Researcher: The target is a DUF309 domain-containing protein from a Deltaproteobacteria bacterium, and the binder is a nanobody.

Target sequence: MAAARFPTGFGAAVRRFNAGEFFEAHEGFEELLDEVEGDDRWNLLVALIQVAVGYHKLTSDHPGAARMLRLGAEKLAAFPPIAWGVAVERLRRRIAEDLAALETGGAVGPWPAGAPPRIELVKGGPAAGAG

Starting design: QVQLVESGGGLVQPGGSLRLSCAASGFSIEYHWMNWYRQVPGQGLEWVTSILLFGRTKYADSVKGRFTVSRDNPKSTVSLQMNSLKPEDTGVYYCMAKDIFNGGEKHWGQGTQVTVSS

This is the structural model for those sequences.
């Protein structure tokens, strides 16, 4: 399923992200970019790279976390709610919540609602692997 | 206008060192993969090294342990430190910026000559 939509290694990068290993996740997504060059999946991978780097910056106290998350969210906005098996809208909503918390200084620990961000892989998304 | 200019090439004896520089103008390199390629006489263009968005580096097997790539995003420069140079490292070295946020669009420099000869 994931292999038909993305190159081998995408699922592993998502698992890294969902385990809070954001730096390693971005490396995994970057490894895949050459395999989707010239494809709409390029922009989705770039967005996921930006999101992973944003959360890495956030959890490692590096400046620029909010800017990177915003750039990633802006790219995700160009996709339908589920794109290439990725629950894009759910991820965008979580990023918006985290950005709002950062802006107001009202964060409840490192993660709103006590849960880390996740990239969900879902069935029934667009089958753009032909494109 | 986007421009890349390489410098630092020259003639050096085997075992010597050179430091190449690639200066970008007309754009920020912050969101580019920065790459070095070389044109070896009698051969095609050969990938040498890449430095990715946030500092991860990759090297061709033939240069690992001898070459070190680095980037300075505020100065819009990339450097290639070449140590333990061999005659087979002779060639024209090109800097290439791949714009990750613009579909992987490539921008090439004009090259700098490196000659390793006794």
């Amino acid at each position: 399923m994931a292999a038909a939509r993305f190159p081998t290694g995408f699922g592993a990068a998502v698992r890294r992200f969902n385990a809070g290993e954001f730096f390693e996740a971005h490396e995994g997504f970057e490894e895949l970019l050459d395999e989707v060059e010239g494809d709409d999946r390029w922009n989705l991978l770039v967005a996921l790279i930006q999101v992973a780097v944003g959360y890495h910056k956030l959890t490692s106290d590096h400046p620029g976390a909010a800017r990177m998350l915003r750039l990633g969210a802006e790219k995700l906005a160009a996709f339908p709610p589920i794109a290439w098996g990725v629950a894009v809208e759910r991820l965008r909503r979580r990023i918006a919540e985290d950005l709002a918390a950062l802006e107001t200084g009202g964060a409840v620990g490192p993660w709103p609602a006590g849960a880390p961000p996740r990239i969900e892989l879902v069935k029934g998304g667009p089958a753009a692997g032909a494109g | 206008q986007v421009q890349l200019v390489e410098s630092g090439g020259g003639l050096v004896q085997p075992g010597g060192s050179l430091r190449l520089s690639c200066a970008a103008s007309g754009f920020s390199i912050e969101y580019h993969w920065m790459n070095w390629y070389r044109q070896v006489p009698g051969q095609g263009l050969e990938w040498v090294t890449s430095i990715l968005l946030f500092g991860r580096t990759k090297y061709a097997d033939s240069v690992k342990g001898r070459f070190t790539v680095s980037r300075d995003n505020p100065k819009s420069t990339v450097s290639l430190q070449m140590n333990s140079l061999k005659p087979e490292d002779t060639g024209v070295y090109y800097c290439m910026a791949k714009d990750i946020f613009n579909g992987g669009e490539k921008h090439w420099g004009q090259g700098t000559q490196v000659t390793v000869s006794s």

How does it sit?

Modeller: The structures and binding outcomes here are all computer predictions, not measurements. Numbering runs sequentially along each chain, with no antibody scheme.

In CDR1, Tyr31 lies against the target's Arg67 and Met68, while Trp33 hydrogen-bonds to the target's Glu30 and touches Leu33 and Asp34. In CDR2, Leu52 meets the target's Glu30, Phe54 rests on its His26 and Val53, and Arg56 and Lys58 form salt bridges with its Glu31. In CDR3, Lys98 pairs with the target's Asp34 and Glu37, Ile100 leans on its Trp42, and Phe101 on its Val46 and Gln50.

Researcher: The first trial puts tyrosine in place of Leu52 and arginine in place of Leu53. What happens?

Modeller: The pair is predicted to destabilize the complex greatly. Leu52 lies against the target's Glu30, and Leu53 grazes Glu30 and Ile49. The variant has no reliable pose, so crowding is only a guess, and neither mutation can be singled out.

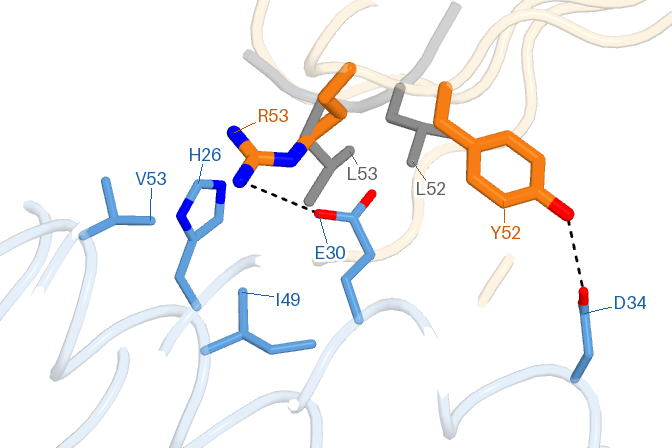
Tyrosine in place of Leu52 and arginine in place of Leu53 near the target's His26, Glu30 and Ile49, with old side chains gray, new ones orange and target residues blue. Each close-up shows one of several predicted models, with close polar atoms joined by dashes; the text counts only contacts that most of the models share.

Researcher: What about aspartate in place of Leu53, with valine in place of Gly104?

Modeller: A large destabilization is predicted, with no trustworthy pose. Aspartate might be repelled by the target's Glu30, and valine adds bulk where glycine skims the target's Trp42. Either could be responsible.

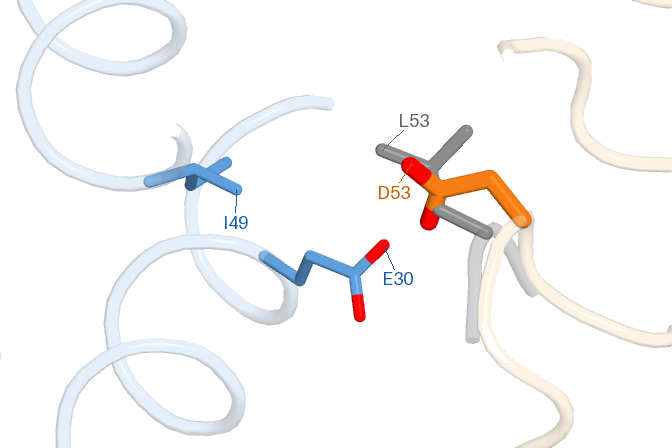
Aspartate in place of Leu53, laid onto the earlier pose beside the target's Glu30 and Ile49.

Researcher: Valine in place of Tyr31 and valine in place of Ile100?

Modeller: Together they are predicted to destabilize the complex. The binding arrangement becomes uncertain. Valine cannot make tyrosine's hydrogen bond to the target's Arg67 and has less reach than isoleucine toward its Trp42, so both may contribute.

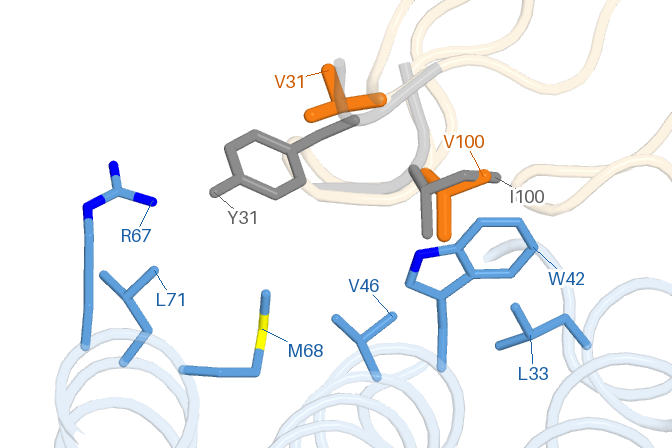
Valines in place of Tyr31 and Ile100, with the target's Trp42, Arg67 and Met68.

Researcher: Proline in place of Phe54?

Modeller: The complex is predicted to be far less stable, and no dependable pose emerges. Proline removes the aromatic ring resting on the target's His26 and Val53, and it may also distort CDR2.

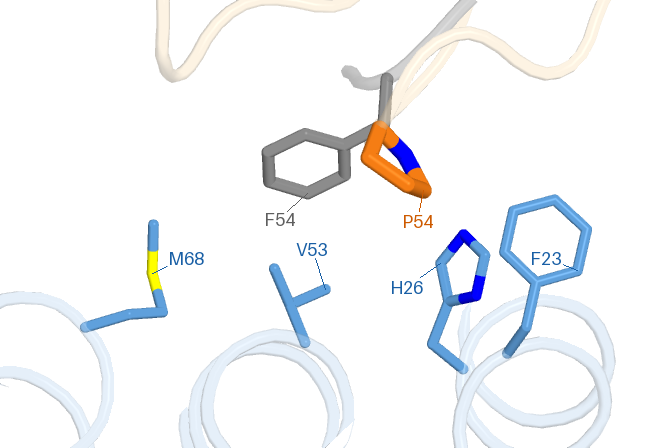
Proline in place of Phe54, with the target's Phe23, His26 and Val53.

Researcher: Methionine in place of Gly104?

Modeller: That is predicted to destabilize the complex severely. Glycine only brushes the target's Trp42, and the variant's placement is unclear. Perhaps CDR3 needs glycine's small size or backbone freedom here.

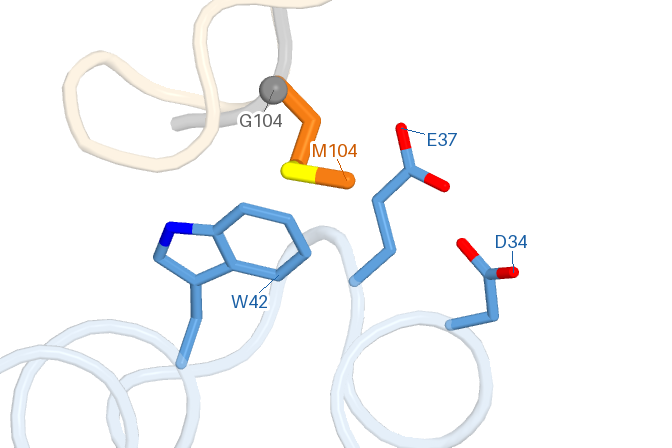
Methionine in place of Gly104, laid onto the earlier pose near the target's Asp34, Glu37 and Trp42.

Researcher: And alanine in place of Gly103?

Modeller: Predicted stability is essentially unchanged. A faint touch on the target's Trp42 disappears, as do the binder's Tyr31 contacts with Arg67 and its Lys58 salt bridge to Glu31, which suggests those links are dispensable. The starting sequence remains the working design.

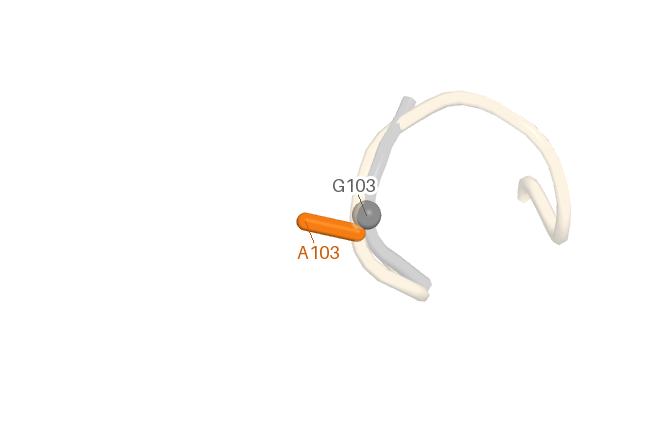
Alanine in place of Gly103, with the old binder laid onto the new pose and no target residue close enough to draw.

Researcher: Phenylalanine in place of Leu52?

Modeller: It is predicted to leave the complex about as stable as before. The ring lies against the target's Glu30, as leucine does. Glu30 gains a hydrogen bond with the binder's Leu53 backbone and a salt bridge with Arg56, but the binder's Tyr31, Arg56 and Lys58 lose contacts elsewhere. The exchange seems to even out, and leucine stays.

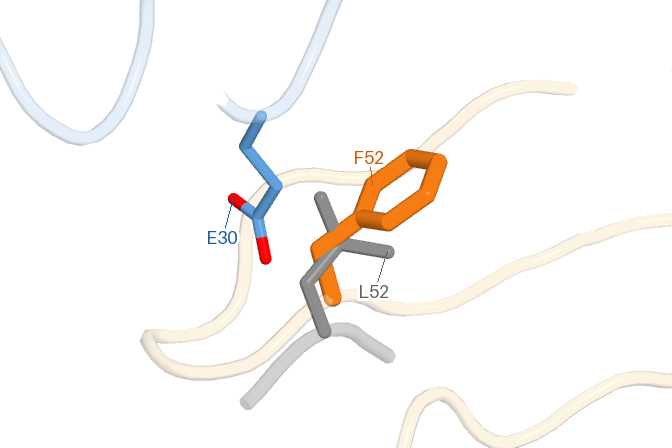
Phenylalanine in place of Leu52, beside the target's Glu30.

Researcher: Threonine in place of Ser28, with valine in place of Leu52?

Modeller: These are predicted to stabilize the complex, and both enter the working design. Position 28 has no lasting target contact either way, while valine still meets the target's Glu30. The binder's Leu53 backbone hydrogen-bonds to Glu30, Tyr31 trades the target's Arg67 for a hydrogen bond to Lys57, and Lys58 loses its salt bridge. Smaller valine may let CDR2 settle differently, but threonine could share the credit.

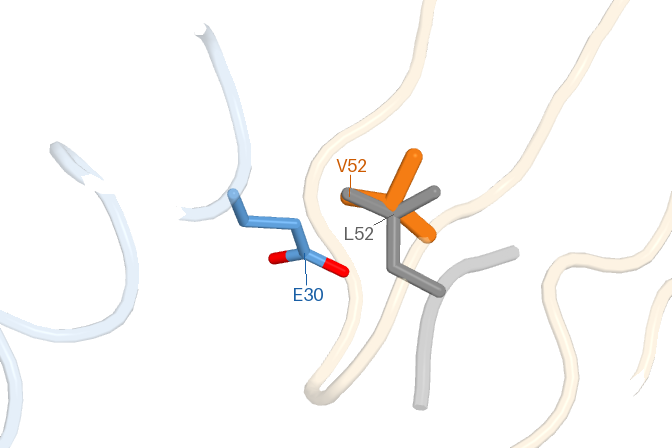
Valine in place of Leu52, beside the target's Glu30.

Researcher: Asparagine in place of Phe54 and glutamate in place of Lys98?

Modeller: The prediction is a much less stable complex, without a credible pose. Small, polar asparagine replaces a ring that now touches the target's Phe23, His26 and Val53. Glutamate reverses the charge facing the target's Glu37. Their effects cannot be separated.

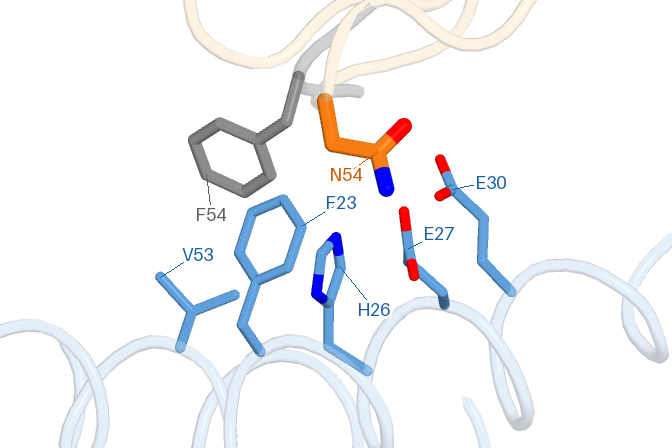
Asparagine in place of Phe54, laid onto the earlier pose by the target's Phe23, His26 and Val53.

Researcher: Asparagine in place of Lys98, alone?

Modeller: This mutation is predicted to stabilize the complex, so the working design takes it. Lysine's salt bridge with the target's Glu37 goes, and asparagine finds no steady partner on the target. The contacts don't explain the gain.

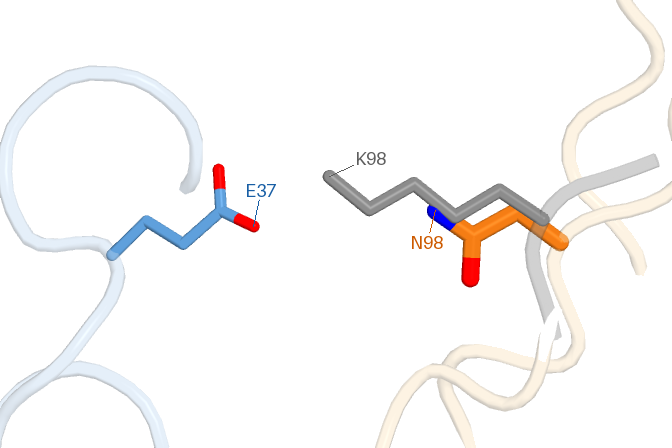
Asparagine in place of Lys98, with the target's Glu37.

Researcher: Tyrosine in place of Phe101?

Modeller: A steep drop in stability is predicted. In the working design, Phe101 nestles against the target's Ile49, Gln50 and Met68, and its backbone hydrogen-bonds to Lys75. The variant has no reliable pose, but the added hydroxyl plausibly lacks room or a partner in this largely nonpolar spot.

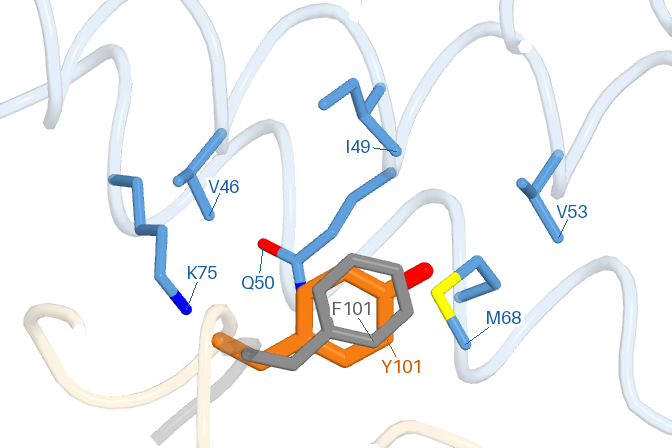
Tyrosine in place of Phe101, among the target's Val46, Ile49, Gln50, Met68 and Lys75.

Researcher: Valine in place of His32?

Modeller: It is predicted to stabilize the complex greatly, and it joins the working design. Neither side chain holds a steady target contact. However, the binder's Phe54 now reaches the target's His56, Ile100 regains Trp42, and Phe101 regains Val46. The effect looks indirect, perhaps through better support for the binding loops.

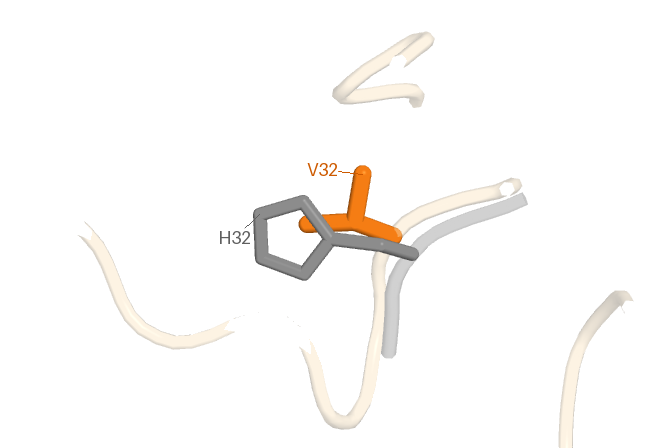
Valine in place of His32, with no target residue close enough to draw.

Researcher: Proline in place of Gly104?

Modeller: Proline is predicted to destabilize the complex. Like glycine, it just grazes the target's Trp42, so the contacts offer no explanation. As with methionine, the loop may miss glycine's flexibility.

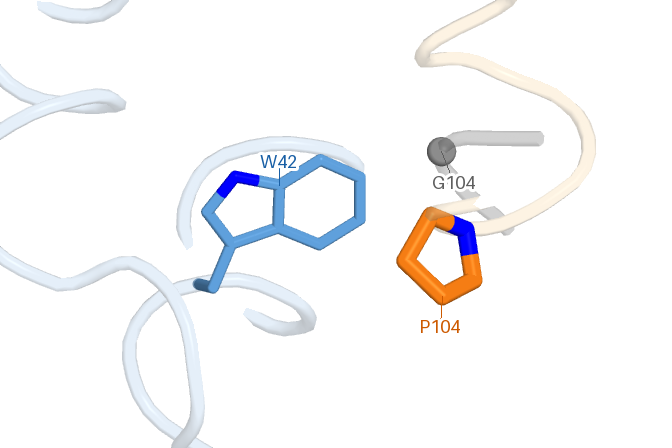
Proline in place of Gly104, beside the target's Trp42.

Researcher: Tyrosine in place of Phe54 and tyrosine in place of Ile100?

Modeller: The complex comes out far less stable in the prediction. Tyr54 keeps all of phenylalanine's partners. Tyr100 still meets the target's Trp42, adds Leu33 and Val46, and hydrogen-bonds to Glu30. Those extra contacts don't account for a loss. Either ring might fit with strain, or pay a price for burying its hydroxyl.

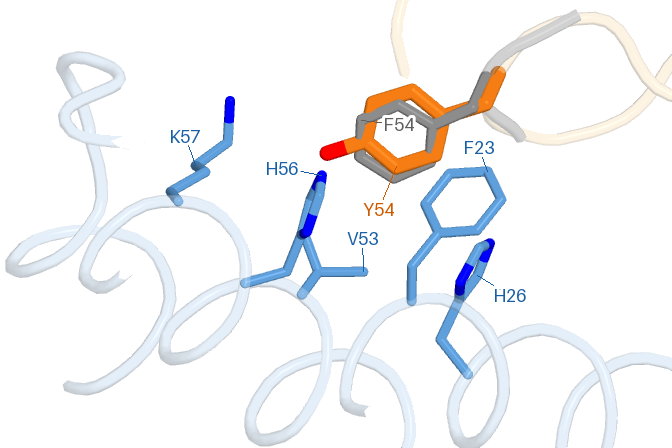
Tyrosine in place of Phe54, with the target's Phe23, His26, Val53 and His56.

Researcher: Serine in place of Leu53?

Modeller: Serine is predicted to destabilize the complex sharply, leaving the pose uncertain. Leucine by now lies against the target's His26 and Glu30, with its backbone bonded to Glu30. Serine could in principle keep that bond, so the missing nonpolar bulk is the likelier cause.

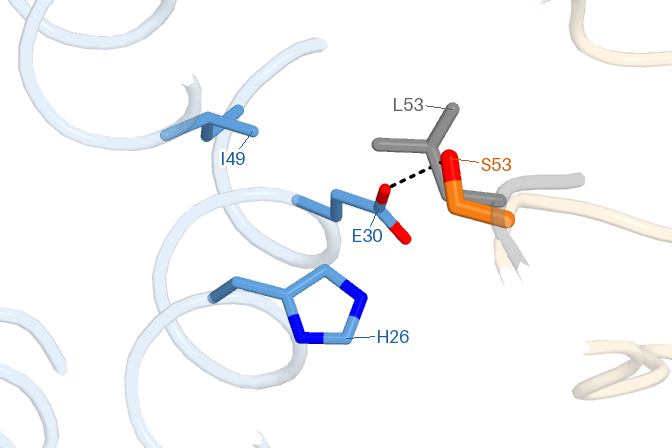
Serine in place of Leu53, with the target's His26, Glu30 and Ile49.

Researcher: Isoleucine in place of Leu53?

Modeller: Predicted stability falls, though less than with serine. Isoleucine keeps leucine's contacts and the backbone bond, but the neighbouring Phe54 loses the target's His56. Branching closer to the backbone may nudge that ring aside.

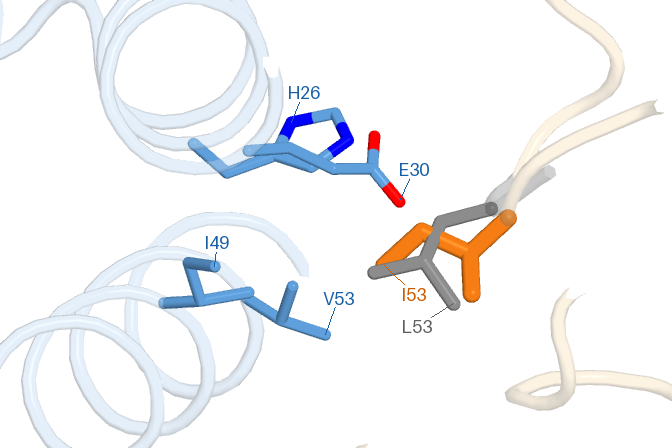
Isoleucine in place of Leu53, with the target's His26, Glu30, Ile49 and Val53.

Researcher: Threonine in place of Phe54?

Modeller: It is predicted to destabilize the complex heavily, and no convincing pose remains. Threonine is probably too short and polar to span the target's Phe23, His26, Val53 and His56.

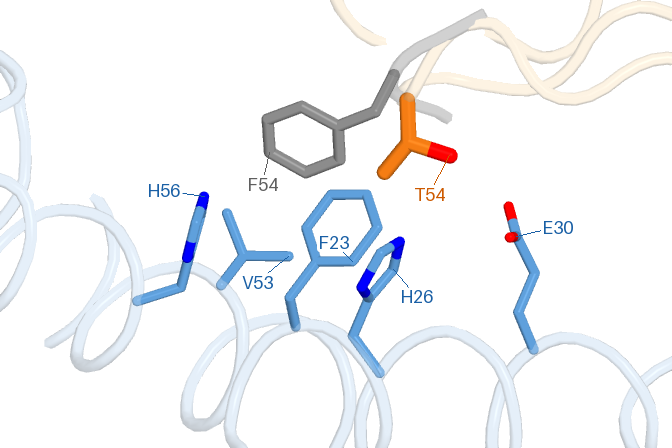
Threonine in place of Phe54, laid onto the earlier pose near the target's Phe23, His26, Val53 and His56.

Researcher: Leucine in place of Phe54?

Modeller: A large loss of stability is predicted here too. Leucine keeps the target's Phe23 and His26 but misses Val53 and His56, and the binder's Trp33 loses Asp34. Being nonpolar seems insufficient without the ring's reach and flat face.

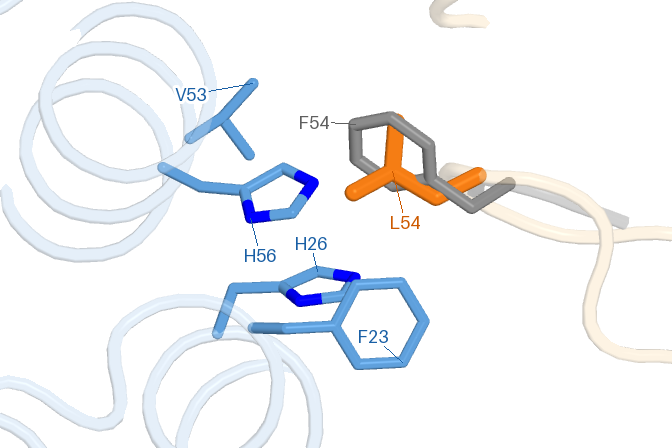
Leucine in place of Phe54, with the target's Phe23, His26, Val53 and His56.

Researcher: Which design is best overall?

Modeller: The one with threonine in place of Ser28, valine in place of His32, valine in place of Leu52 and asparagine in place of Lys98. It is predicted to form a far more stable complex than the starting design, with a confidently modelled interface.

Final design: QVQLVESGGGLVQPGGSLRLSCAASGFTIEYVWMNWYRQVPGQGLEWVTSIVLFGRTKYADSVKGRFTVSRDNPKSTVSLQMNSLKPEDTGVYYCMANDIFNGGEKHWGQGTQVTVSS

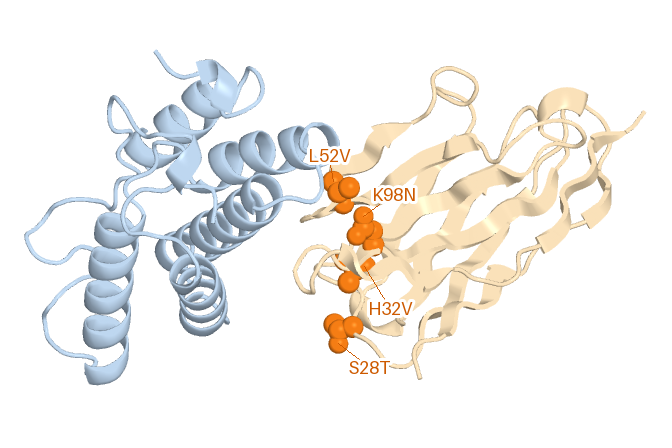
The whole final complex, with the target pale blue, the binder pale orange and the side chains that differ from the start as orange spheres.

Researcher: So what does this target want from a binder?

Modeller: The predictions favor nonpolar side chains of particular shapes against its helices. Phenylalanine at binder position 54 covers the target's Phe23, His26, Val53 and His56, and phenylalanine at 101 meets its Val46, Ile49, Gln50 and Met68. Leucine suits 53, and Ile100 supplies the contact with the target's Trp42.

Polar groups complete the site. The binder's Trp33, Arg56 and Leu53 backbone converge on the target's Glu30, Arg56 also pairs with Glu31, and Tyr31 bonds to Lys57, though Trp33 and Arg56 are untested by mutation.

Around these contacts, the predictions favor valine at 32, neutral asparagine over lysine at 98, glycine at 104, and valine at 52 together with threonine at 28. They argue against shrinking Phe54, making position 53 polar or branched near the backbone, adding a hydroxyl to Phe101, or assuming that more contacts mean a more stable complex.